# Substitutions in a nanobody against the EXLDI protein

The target is the EXLDI protein from Mycobacteriales.

Target sequence: MPNKTIYVADEDLPVLERAQQVAGGTISGAIIAALRDYVRAADYRDAGYEEVVVRDGPDGVRRKRFFGRPLADETEFDDETGNATERAIYEGRTGRIVLAVHHVDWEKFPIRRDRKPTGNWFKDLTGISSVRSLFTADLPDWGDYEVHVVDTVDELKDLVPQRLLERAIAAVRPDIEDLDV

Starting nanobody (VHH), numbered sequentially along the chain: QVQLQESGGGLVQAGGSLRLSCTTSGFTSGPYIISWFRQAPGEEREFVGAIKGPGGRTDYADSVKGRFTISRDNAKNTFYLQMNSLKTEDTAVYYCAKEEMIFLYRTPKLTIYWGQGTQVTVSS

The two are predicted to dock like this:
């Protein structure tokens, strides 16, 4: 069995020790597990798929993860109540389609008494990962979440508005003409 | 860019009344919260009250309930804090803040903006 040696700087030793604790095994086992995850994620990224985490159930207490790419999304607002329905459609790595729905109930959004000035705390929207949009925003958790997995985008026809369905279909099978410029 | 401007501060005798205004420069598309906070010298900024839009629901700190009322101009981007039965302990710099939900690149973001503050001084 071949031995491999890596250099570990002193400041990095706590990372290895923590990884061993989390893995419940050897340093070698923890390293190999992390490398397998890293390579798998890189291979999906090279194919244009990213890790997506979506929420499910009342107040979104359940989380589900897959590798996917965004196809389309839309938010419907009700200006009178402040309620909203967010819908996001993804294509997973197996070709299956994921619909994530968030029903935002504005009445459940609390007035926070502990707000502070935001001068040095600044969150920028990256637009790079739906995982970030679900984890990194200061968005309230209030409301209900749904996750639907279907085999084809056409199966969403009774679950999403027609306009959103058409955008998702176009994203699955884009009609792209190369311009010679 | 949302900008907030408070006005209406000044000196008033205890038992008197004062109305503060908070004018926002930007249009809000979606739900928001307008809050009033105050800060006396040497103290932390403290919550006074808030109004949620569009539903108009309000909340107040116990120390001001029954004396302070938050309202909105129907056609406008102006919010009011009506302060009645003022006490010397109400002396502070009053700030308005606006929280709004915006969607940028399919990511929802809760953003808060602060005004510069207006001084309220209640003399005995």
């Amino acid at each position: 069995m071949p031995n491999k040696t890596i250099y570990v700087a002193d400041e990095d030793l706590p990372v290895l020790e923590r990884a061993q604790q989390v893995a419940g095994g050897t340093i070698s086992g923890a390293i190999i597990a992390a490398l397998r995850d890293y390579v798998r994620a890189a291979d999906y990224r090279d194919a244009g798929y990213e890790e997506v985490v979506v929420r499910d159930g009342p107040d979104g207490v359940r989380r589900k993860r897959f590798f996917g790419r965004p196809l389309a999304d839309e938010t419907e607002f009700d200006d009178e109540t402040g309620n909203a329905t967010e819908r996001a459609i993804y294509e997973g790595r197996t070709g299956r389609i994921v619909l994530a729905v968030h029903h935002v109930d504005w009445e459940k959004f609390p007035i926070r008494r502990d707000r502070k000035p935001t001068g040095n705390w600044f969150k920028d929207l990256t637009g790079i990962s739906s995982v970030r949009s679900l984890f990194t925003a200061d968005l309230p958790d209030w409301g209900d979440y749904e996750v639907h997995v279907v085999d084809t985008v056409d199966e969403l026809k009774d679950l999403v508005p027609q306009r959103l369905l058409e955008r998702a279909i176009a994203a699955v099978r884009p009609d792209i003409e190369d311009l010679d410029v | 860019q949302v900008q907030l401007q408070e006005s209406g501060g000044g000196l008033v005798q205890a038992g008197g009344s004062l109305r503060l205004s908070c004018t926002t420069s930007g249009f809000t598309s979606g739900p928001y919260i307008i809050s009033w906070f105050r800060q006396a010298p040497g103290e932390e900024r403290e919550f006074v009250g808030a109004i949620k839009g569009p539903g108009g629901r309000t909340d107040y700190a116990d120390s001001v309930k029954g004396r302070f009322t938050i309202s909105r101009d129907n056609a406008k981007n102006t919010f009011y804090l009506q302060m009645n039965s003022l006490k010397t302990e109400d002396t502070a710099v009053y700030y308005c803040a606006k929280e709004e939900m915006i969607f940028l690149y399919r990511t929802p973001k809760l953003t808060i903006y602060w005004g510069q503050g207006t001084q309220v001084t209640v003399s005995s």

All structures here are computer models, and the effects on binding are predicted from them rather than measured.

## 1. Lys52Phe and Leu104Phe

Binder Lys52, in CDR2, hydrogen-bonds to the backbone of target Trp106 and Phe109 and lies against Trp106 and Ile111. Leu104, in CDR3, has no consistent target contact. With phenylalanine at both positions, the variant is a poorer predicted binder, and the starting design remains the reference, the best design so far. The variant cannot be placed reliably on the target. Losing the lysine's hydrogen bonds is a plausible cause, but this step does not separate the substitutions.

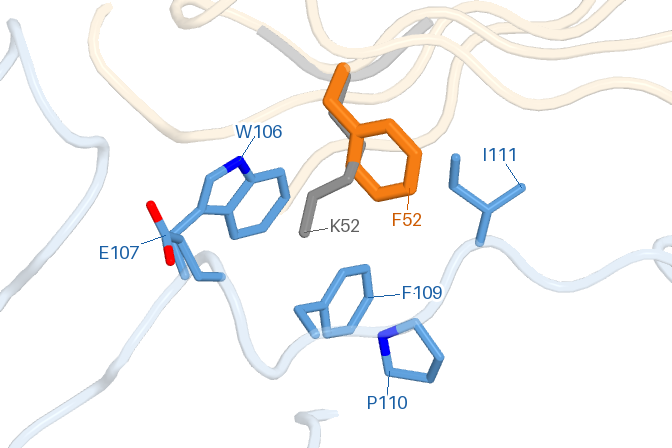
Lys52Phe laid onto the reference pose, with the old side chain in gray, the new one in orange, and target Trp106, Phe109 and Ile111 in blue. Here and below, any dashes link polar atoms that lie close in one sampled model; the text follows the consensus of the predictions, so the two can differ.

## 2. Tyr105Phe

This substitution removes the hydroxyl from CDR3 Tyr105, which has no stable partner on the target in the reference. Computed binding is essentially unchanged, and tyrosine stays. Phenylalanine finds no partner either, and neighbouring binder Arg106 loses its salt bridge to target Asp73 at no apparent cost.

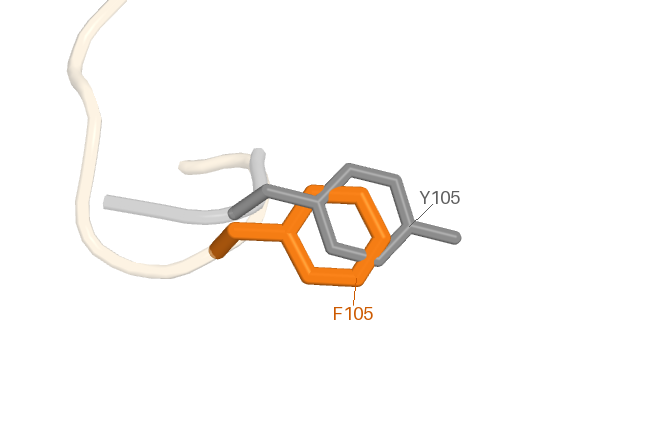
Tyr105Phe, with the reference binder laid onto the new pose and no target residue close enough to draw.

## 3. Ile33Leu

Ile33, in CDR1, rests against target Trp106, Phe109 and Ile111. Its isomer leucine gives an equivalent predicted binder and is not adopted. The pose shifts: Leu33 loses target Phe109, binder Phe47 and Ala50 leave target Ile111, and binder Ser35 gains a hydrogen bond to target Arg115. Gains and losses appear to balance.

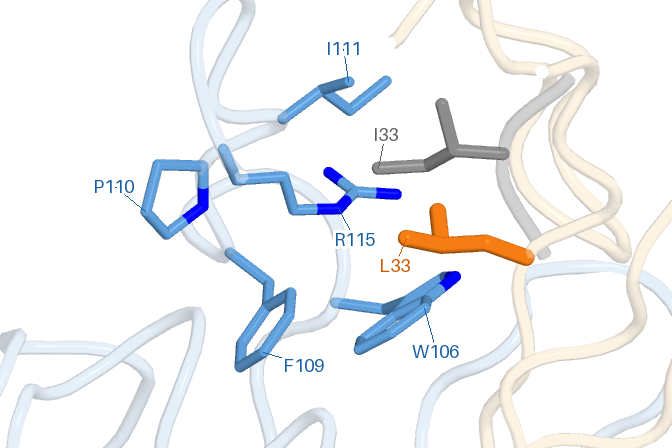
Ile33Leu beside target Trp106, Phe109, Ile111 and Arg115.

## 4. Thr107Asn

Thr107, in CDR3, contacts target Leu125. Asparagine leaves predicted binding about level, so the reference stands. In a shifted pose, Asn107 only grazes target Glu86, while binder Arg106 trades its salt bridge with target Asp73 for a hydrogen bond to Tyr90. The threonine's contact seems dispensable.

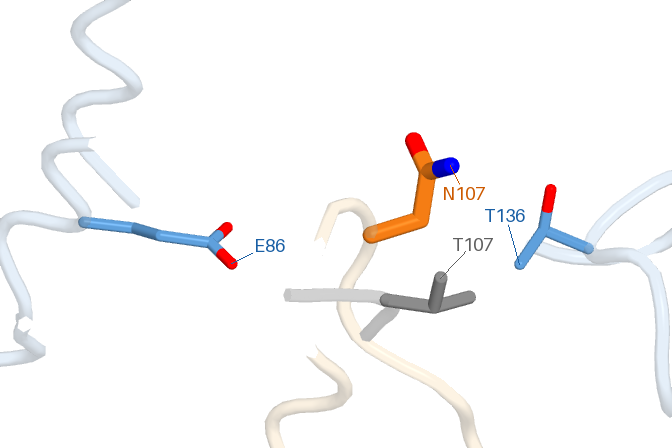
Thr107Asn near target Glu86 and Thr136, with the reference binder laid onto the new pose.

## 5. Arg106Ser and Thr111Tyr

Both positions lie in CDR3. Arg106 touches target Pro70 and forms a salt bridge with Asp73, whereas Thr111 has no regular contact. Together the substitutions are predicted to improve binding, and the variant becomes the reference.

The binder repositions, with Ser106 hydrogen-bonding to the backbone of target Val53 and Tyr111 lying against target Arg132 and Leu134. Binder Leu4, Asp59 and Met101 gain contacts with target Ser130, Ile111 and Phe109, respectively. The small serine may let the loop settle differently, and the tyrosine ring may add packing, but neither can be credited alone here.

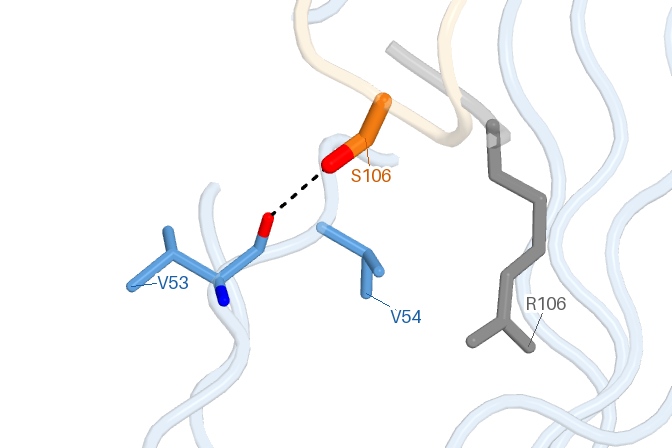
Arg106Ser near target Val53 and Val54, with the earlier binder laid onto the new pose.

## 6. Lys52Phe

Binder Lys52, still bonded to the backbone of target Trp106 and Phe109, now changes to phenylalanine on its own. Computed binding falls sharply, and lysine is retained. No dependable pose emerges. The likely reason is that a phenyl ring cannot donate hydrogen bonds to backbone carbonyls as the lysine's amino group does.

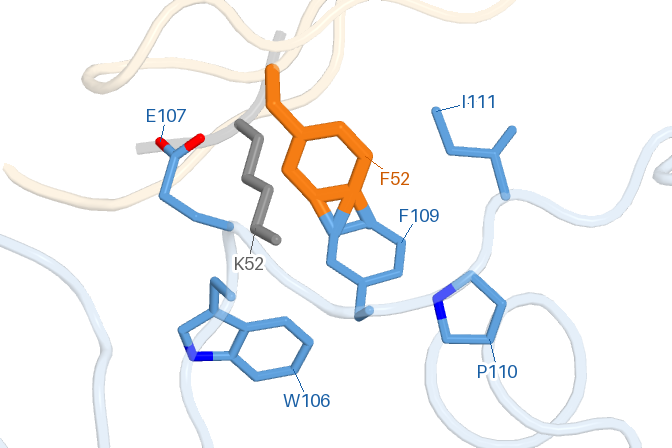
Lys52Phe beside target Trp106, Glu107, Phe109 and Ile111.

## 7. Ile112Asp

Ile112, in CDR3, leans on target Arg115 and pairs through its backbone with Ser133. By the model, the aspartate variant is about as likely to bind, and it is not carried forward. Asp112 keeps the backbone bond and forms a salt bridge with target Arg115. However, the pose shifts and binder Leu110 loses its backbone pairing with target Phe135, among other losses that may cancel the gain.

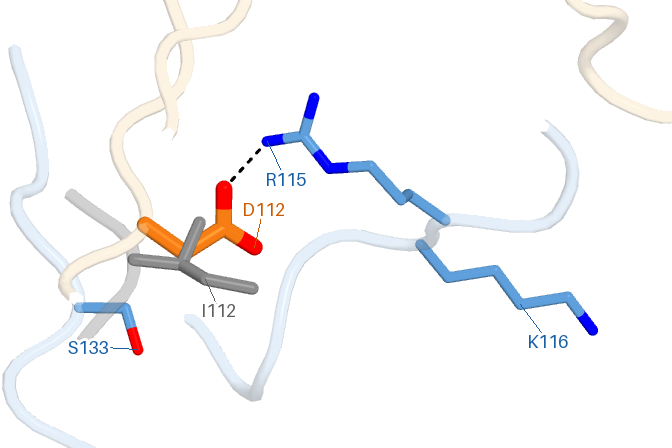
Ile112Asp with target Arg115, Lys116 and Ser133.

## 8. Ile112Asn

The same binder isoleucine, next to target Arg115 and Ser133, is replaced by a neutral amide. Predicted binding again changes little, leaving the reference in place. Asn112 hydrogen-bonds to target Arg115 in a shifted pose, but the backbone pairing with target Ser133 and Phe135 is lost. Polar residues can evidently engage this arginine, though with no net advantage over hydrophobic packing.

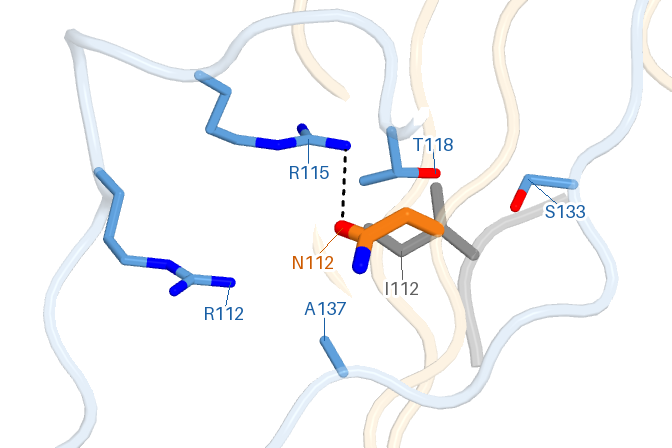
Ile112Asn with target Arg112, Arg115 and Ser133.

## 9. Met101Val

Met101, in CDR3, sits among the aromatic rings of target Trp106, Phe109 and Trp142. The valine variant is predicted to bind more tightly and becomes the reference. Val101 touches the same rings, binder Phe103 gains contact with target Ala84, and a backbone hydrogen bond to target Trp106 passes from binder Gly53 to Pro54. A compact, branched side chain may fit here with less loss of freedom than flexible methionine.

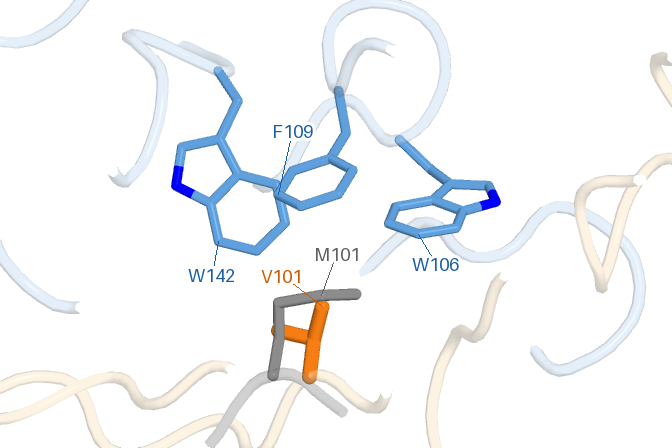
Met101Val among target Trp106, Phe109 and Trp142.

## 10. Tyr32Val and Tyr105Arg

Tyr32, in CDR1, only brushes target Trp106. Binder Tyr105 now lies against target Val54, Ala88, Ala100, His102 and Tyr145, and hydrogen-bonds to the Arg55 backbone and, through its own backbone, to Glu86. The pair of substitutions is predicted to impair binding and is dropped.

Val32 remains marginal. Arg105 keeps the backbone bond to target Glu86 but exchanges the tyrosine's pocket for a contact with Pro70. Vacating that pocket is the likelier cause, although Tyr32Val may contribute.

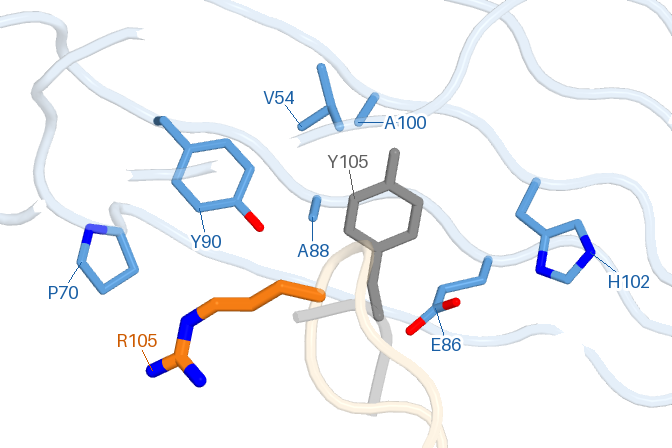
Tyr105Arg with target Val54, Pro70, Glu86, Ala88 and His102.

## 11. Ser106Arg

Binder Ser106, by now only in light contact with target Tyr90, reverts to arginine. The result is a far poorer predicted binder, so serine stays. The model finds no convincing placement, and the long, charged side chain may not fit the loop's present arrangement. This suggests that Arg106Ser contributes to the gain in step 5.

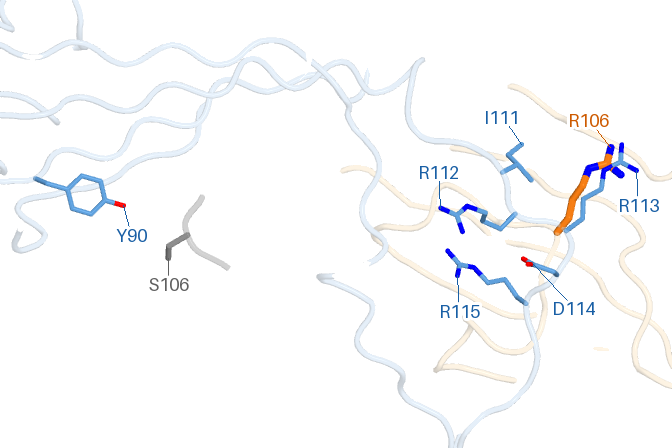
Ser106Arg laid onto the reference pose, with target Tyr90 and Ile111 through Arg115.

## 12. Tyr111Leu

Binder Tyr111 rests on target Leu134. With leucine, computed binding holds roughly steady, and the reference keeps tyrosine. Leu111 scarcely reaches target Leu134, and some other CDR3 contacts lapse, while binder Lys109 picks up target Phe135. An aromatic ring appears unnecessary at this position.

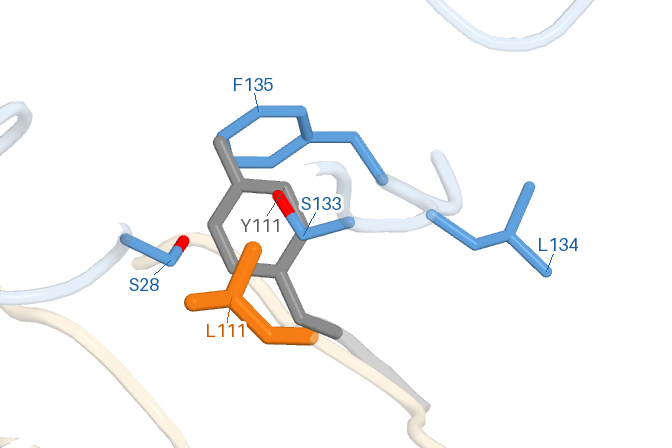
Tyr111Leu near target Ser133, Leu134 and Phe135, with the reference binder laid onto the new pose.

## 13. Glu99Ser

Glu99, at the start of CDR3, forms a salt bridge with target Arg115. Serine makes the nanobody much less likely to bind, by the model, and is rejected. The variant has no well-defined pose. Short and uncharged, serine probably leaves the target arginine without a countercharge where binder Trp114 and Ile112 cover it.

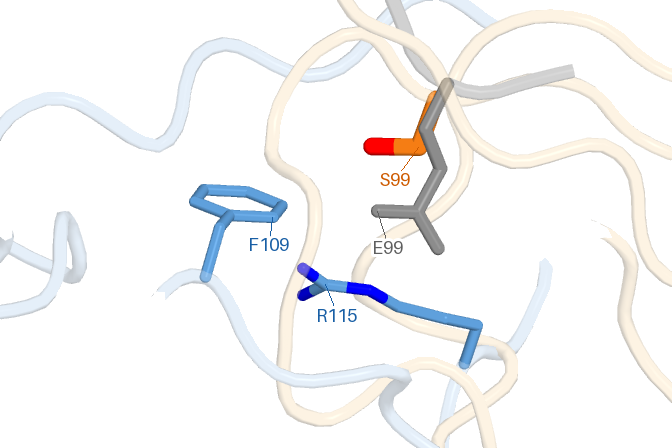
Glu99Ser laid onto the reference pose, with target Phe109 and Arg115.

## 14. Thr58Val and Tyr113Pro

Thr58, in CDR2, just reaches target Ile111, and Tyr113, in CDR3, lies against target Arg132. Computed binding goes down with the two substitutions, and neither is kept. The pose shifts, neither new residue holds a contact, and binder Tyr105 loses its hydrogen bond to target Arg55. Proline may distort the binder segment that pairs with the target strand, but its effect is not separated from the valine's.

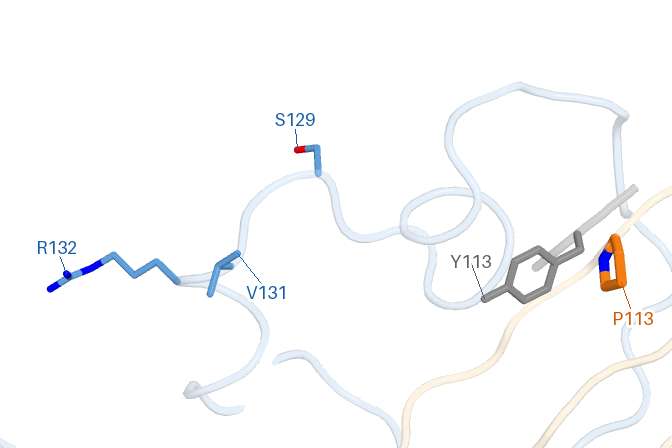
Tyr113Pro with target Ser129, Val131 and Arg132.

## 15. Lys52Gly

This substitution removes the binder side chain that bonds to the backbone of target Trp106 and Phe109 and touches Ile111. The variant is predicted to bind far more weakly, and the reference is unchanged. Its position on the target is uncertain. Since glycine and phenylalanine both fare badly, loss of the lysine's interactions is a better explanation than crowding alone.

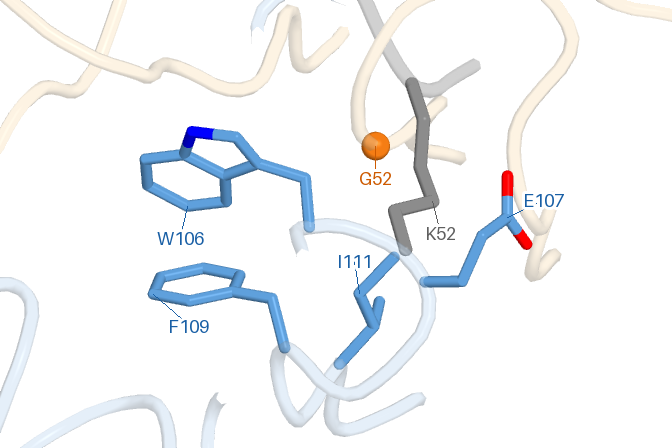
Lys52Gly with target Trp106, Glu107, Phe109 and Ile111.

## 16. Lys52Val and Tyr105Asn

Binder Lys52 holds the target backbone at Trp106 and Phe109, while binder Tyr105 occupies the pocket around target Ala88 and His102. Replacing both is predicted to impair binding severely, so both are retained. No reliable complex is obtained. Steps 6 and 15 suggest that losing the lysine could suffice, which leaves the cost of Tyr105Asn unknown.

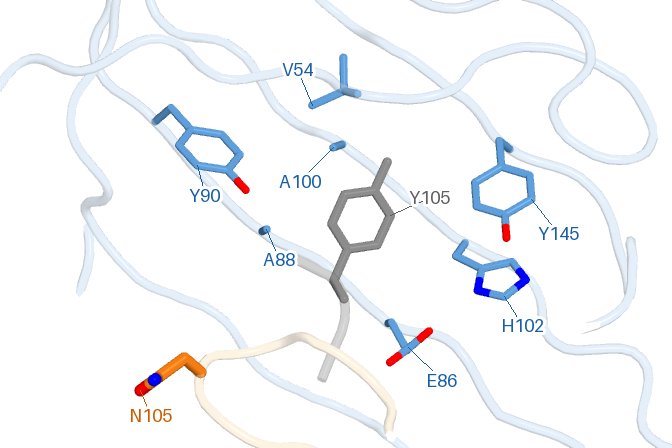
Tyr105Asn laid onto the reference pose, with target Val54, Ala88, His102 and Tyr145.

## 17. Leu104Gly

Leu104, in CDR3, engages the target only through a hydrogen bond from its backbone to Glu86. Computed binding goes up with glycine, and this variant becomes the reference. Gly104 makes the same bond, so the contacts do not explain the gain. Glycine may ease the backbone geometry between binder Phe103 and Tyr105.

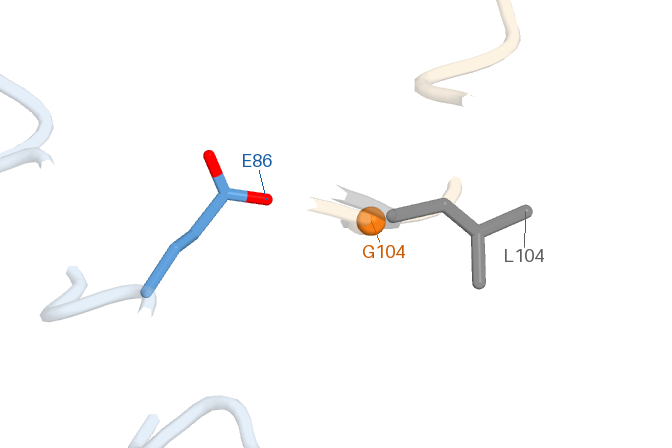
Leu104Gly beside target Glu86.

## 18. Gly53Tyr

Gly53, in CDR2, has no persistent target contact in the reference. Tyrosine gives a poorer predicted binder and is not adopted. Its ring only skims target Trp106. Binder Arg57 and Pro108 gain contacts, but Tyr105 loses its packing against target Val54 and Glu86 and its bond to Arg55. The added bulk may therefore disturb the fit at a distance.

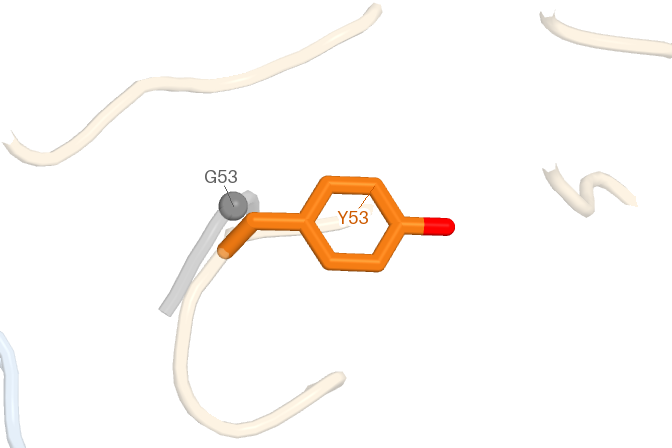
Gly53Tyr, with no target residue close enough to draw.

## The final design and what the target favors

The best design is the reference from step 17, which carries Met101Val, Leu104Gly, Arg106Ser and Thr111Tyr. It is a far better predicted binder than the start, and its interface is modelled with moderate confidence.

Final sequence: QVQLQESGGGLVQAGGSLRLSCTTSGFTSGPYIISWFRQAPGEEREFVGAIKGPGGRTDYADSVKGRFTISRDNAKNTFYLQMNSLKTEDTAVYYCAKEEVIFGYSTPKLYIYWGQGTQVTVSS

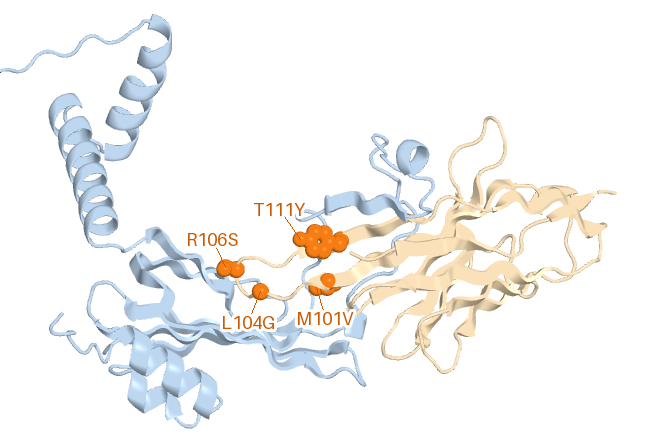
The final complex, with the target in pale blue, the binder in pale orange and the side chains that differ from the start as orange spheres.

The predictions most clearly favor two charged binder residues: Lys52, donating hydrogen bonds to the target backbone at Trp106 and Phe109, and Glu99, pairing with target Arg115. Nearby, they favor aliphatic side chains against the target's aromatic patch, with isoleucine or leucine at binder position 33 and valine over methionine at 101.

Further along CDR3, the favored arrangement alternates aromatic and small residues. Binder Phe103 covers the target surface around Phe77 and Ala84, and Tyr105 fills the pocket by target Ala88 and His102, although the case for these rings rests mainly on modelled contacts. Single substitutions support glycine over leucine at 104 and serine over arginine at 106. Binder Leu110, Ile112, Trp114 and Gln116 then pair through their backbones with target Phe135, Ser133, Val131 and Ser129, and the side chains at binder positions 111 and 112 tolerate some variation.

The predictions argue against replacing binder Lys52 or Glu99, restoring arginine at 106, or placing tyrosine at 53. With less certainty, because the evidence comes from paired substitutions, they also disfavor arginine or asparagine at 105 and proline at 113.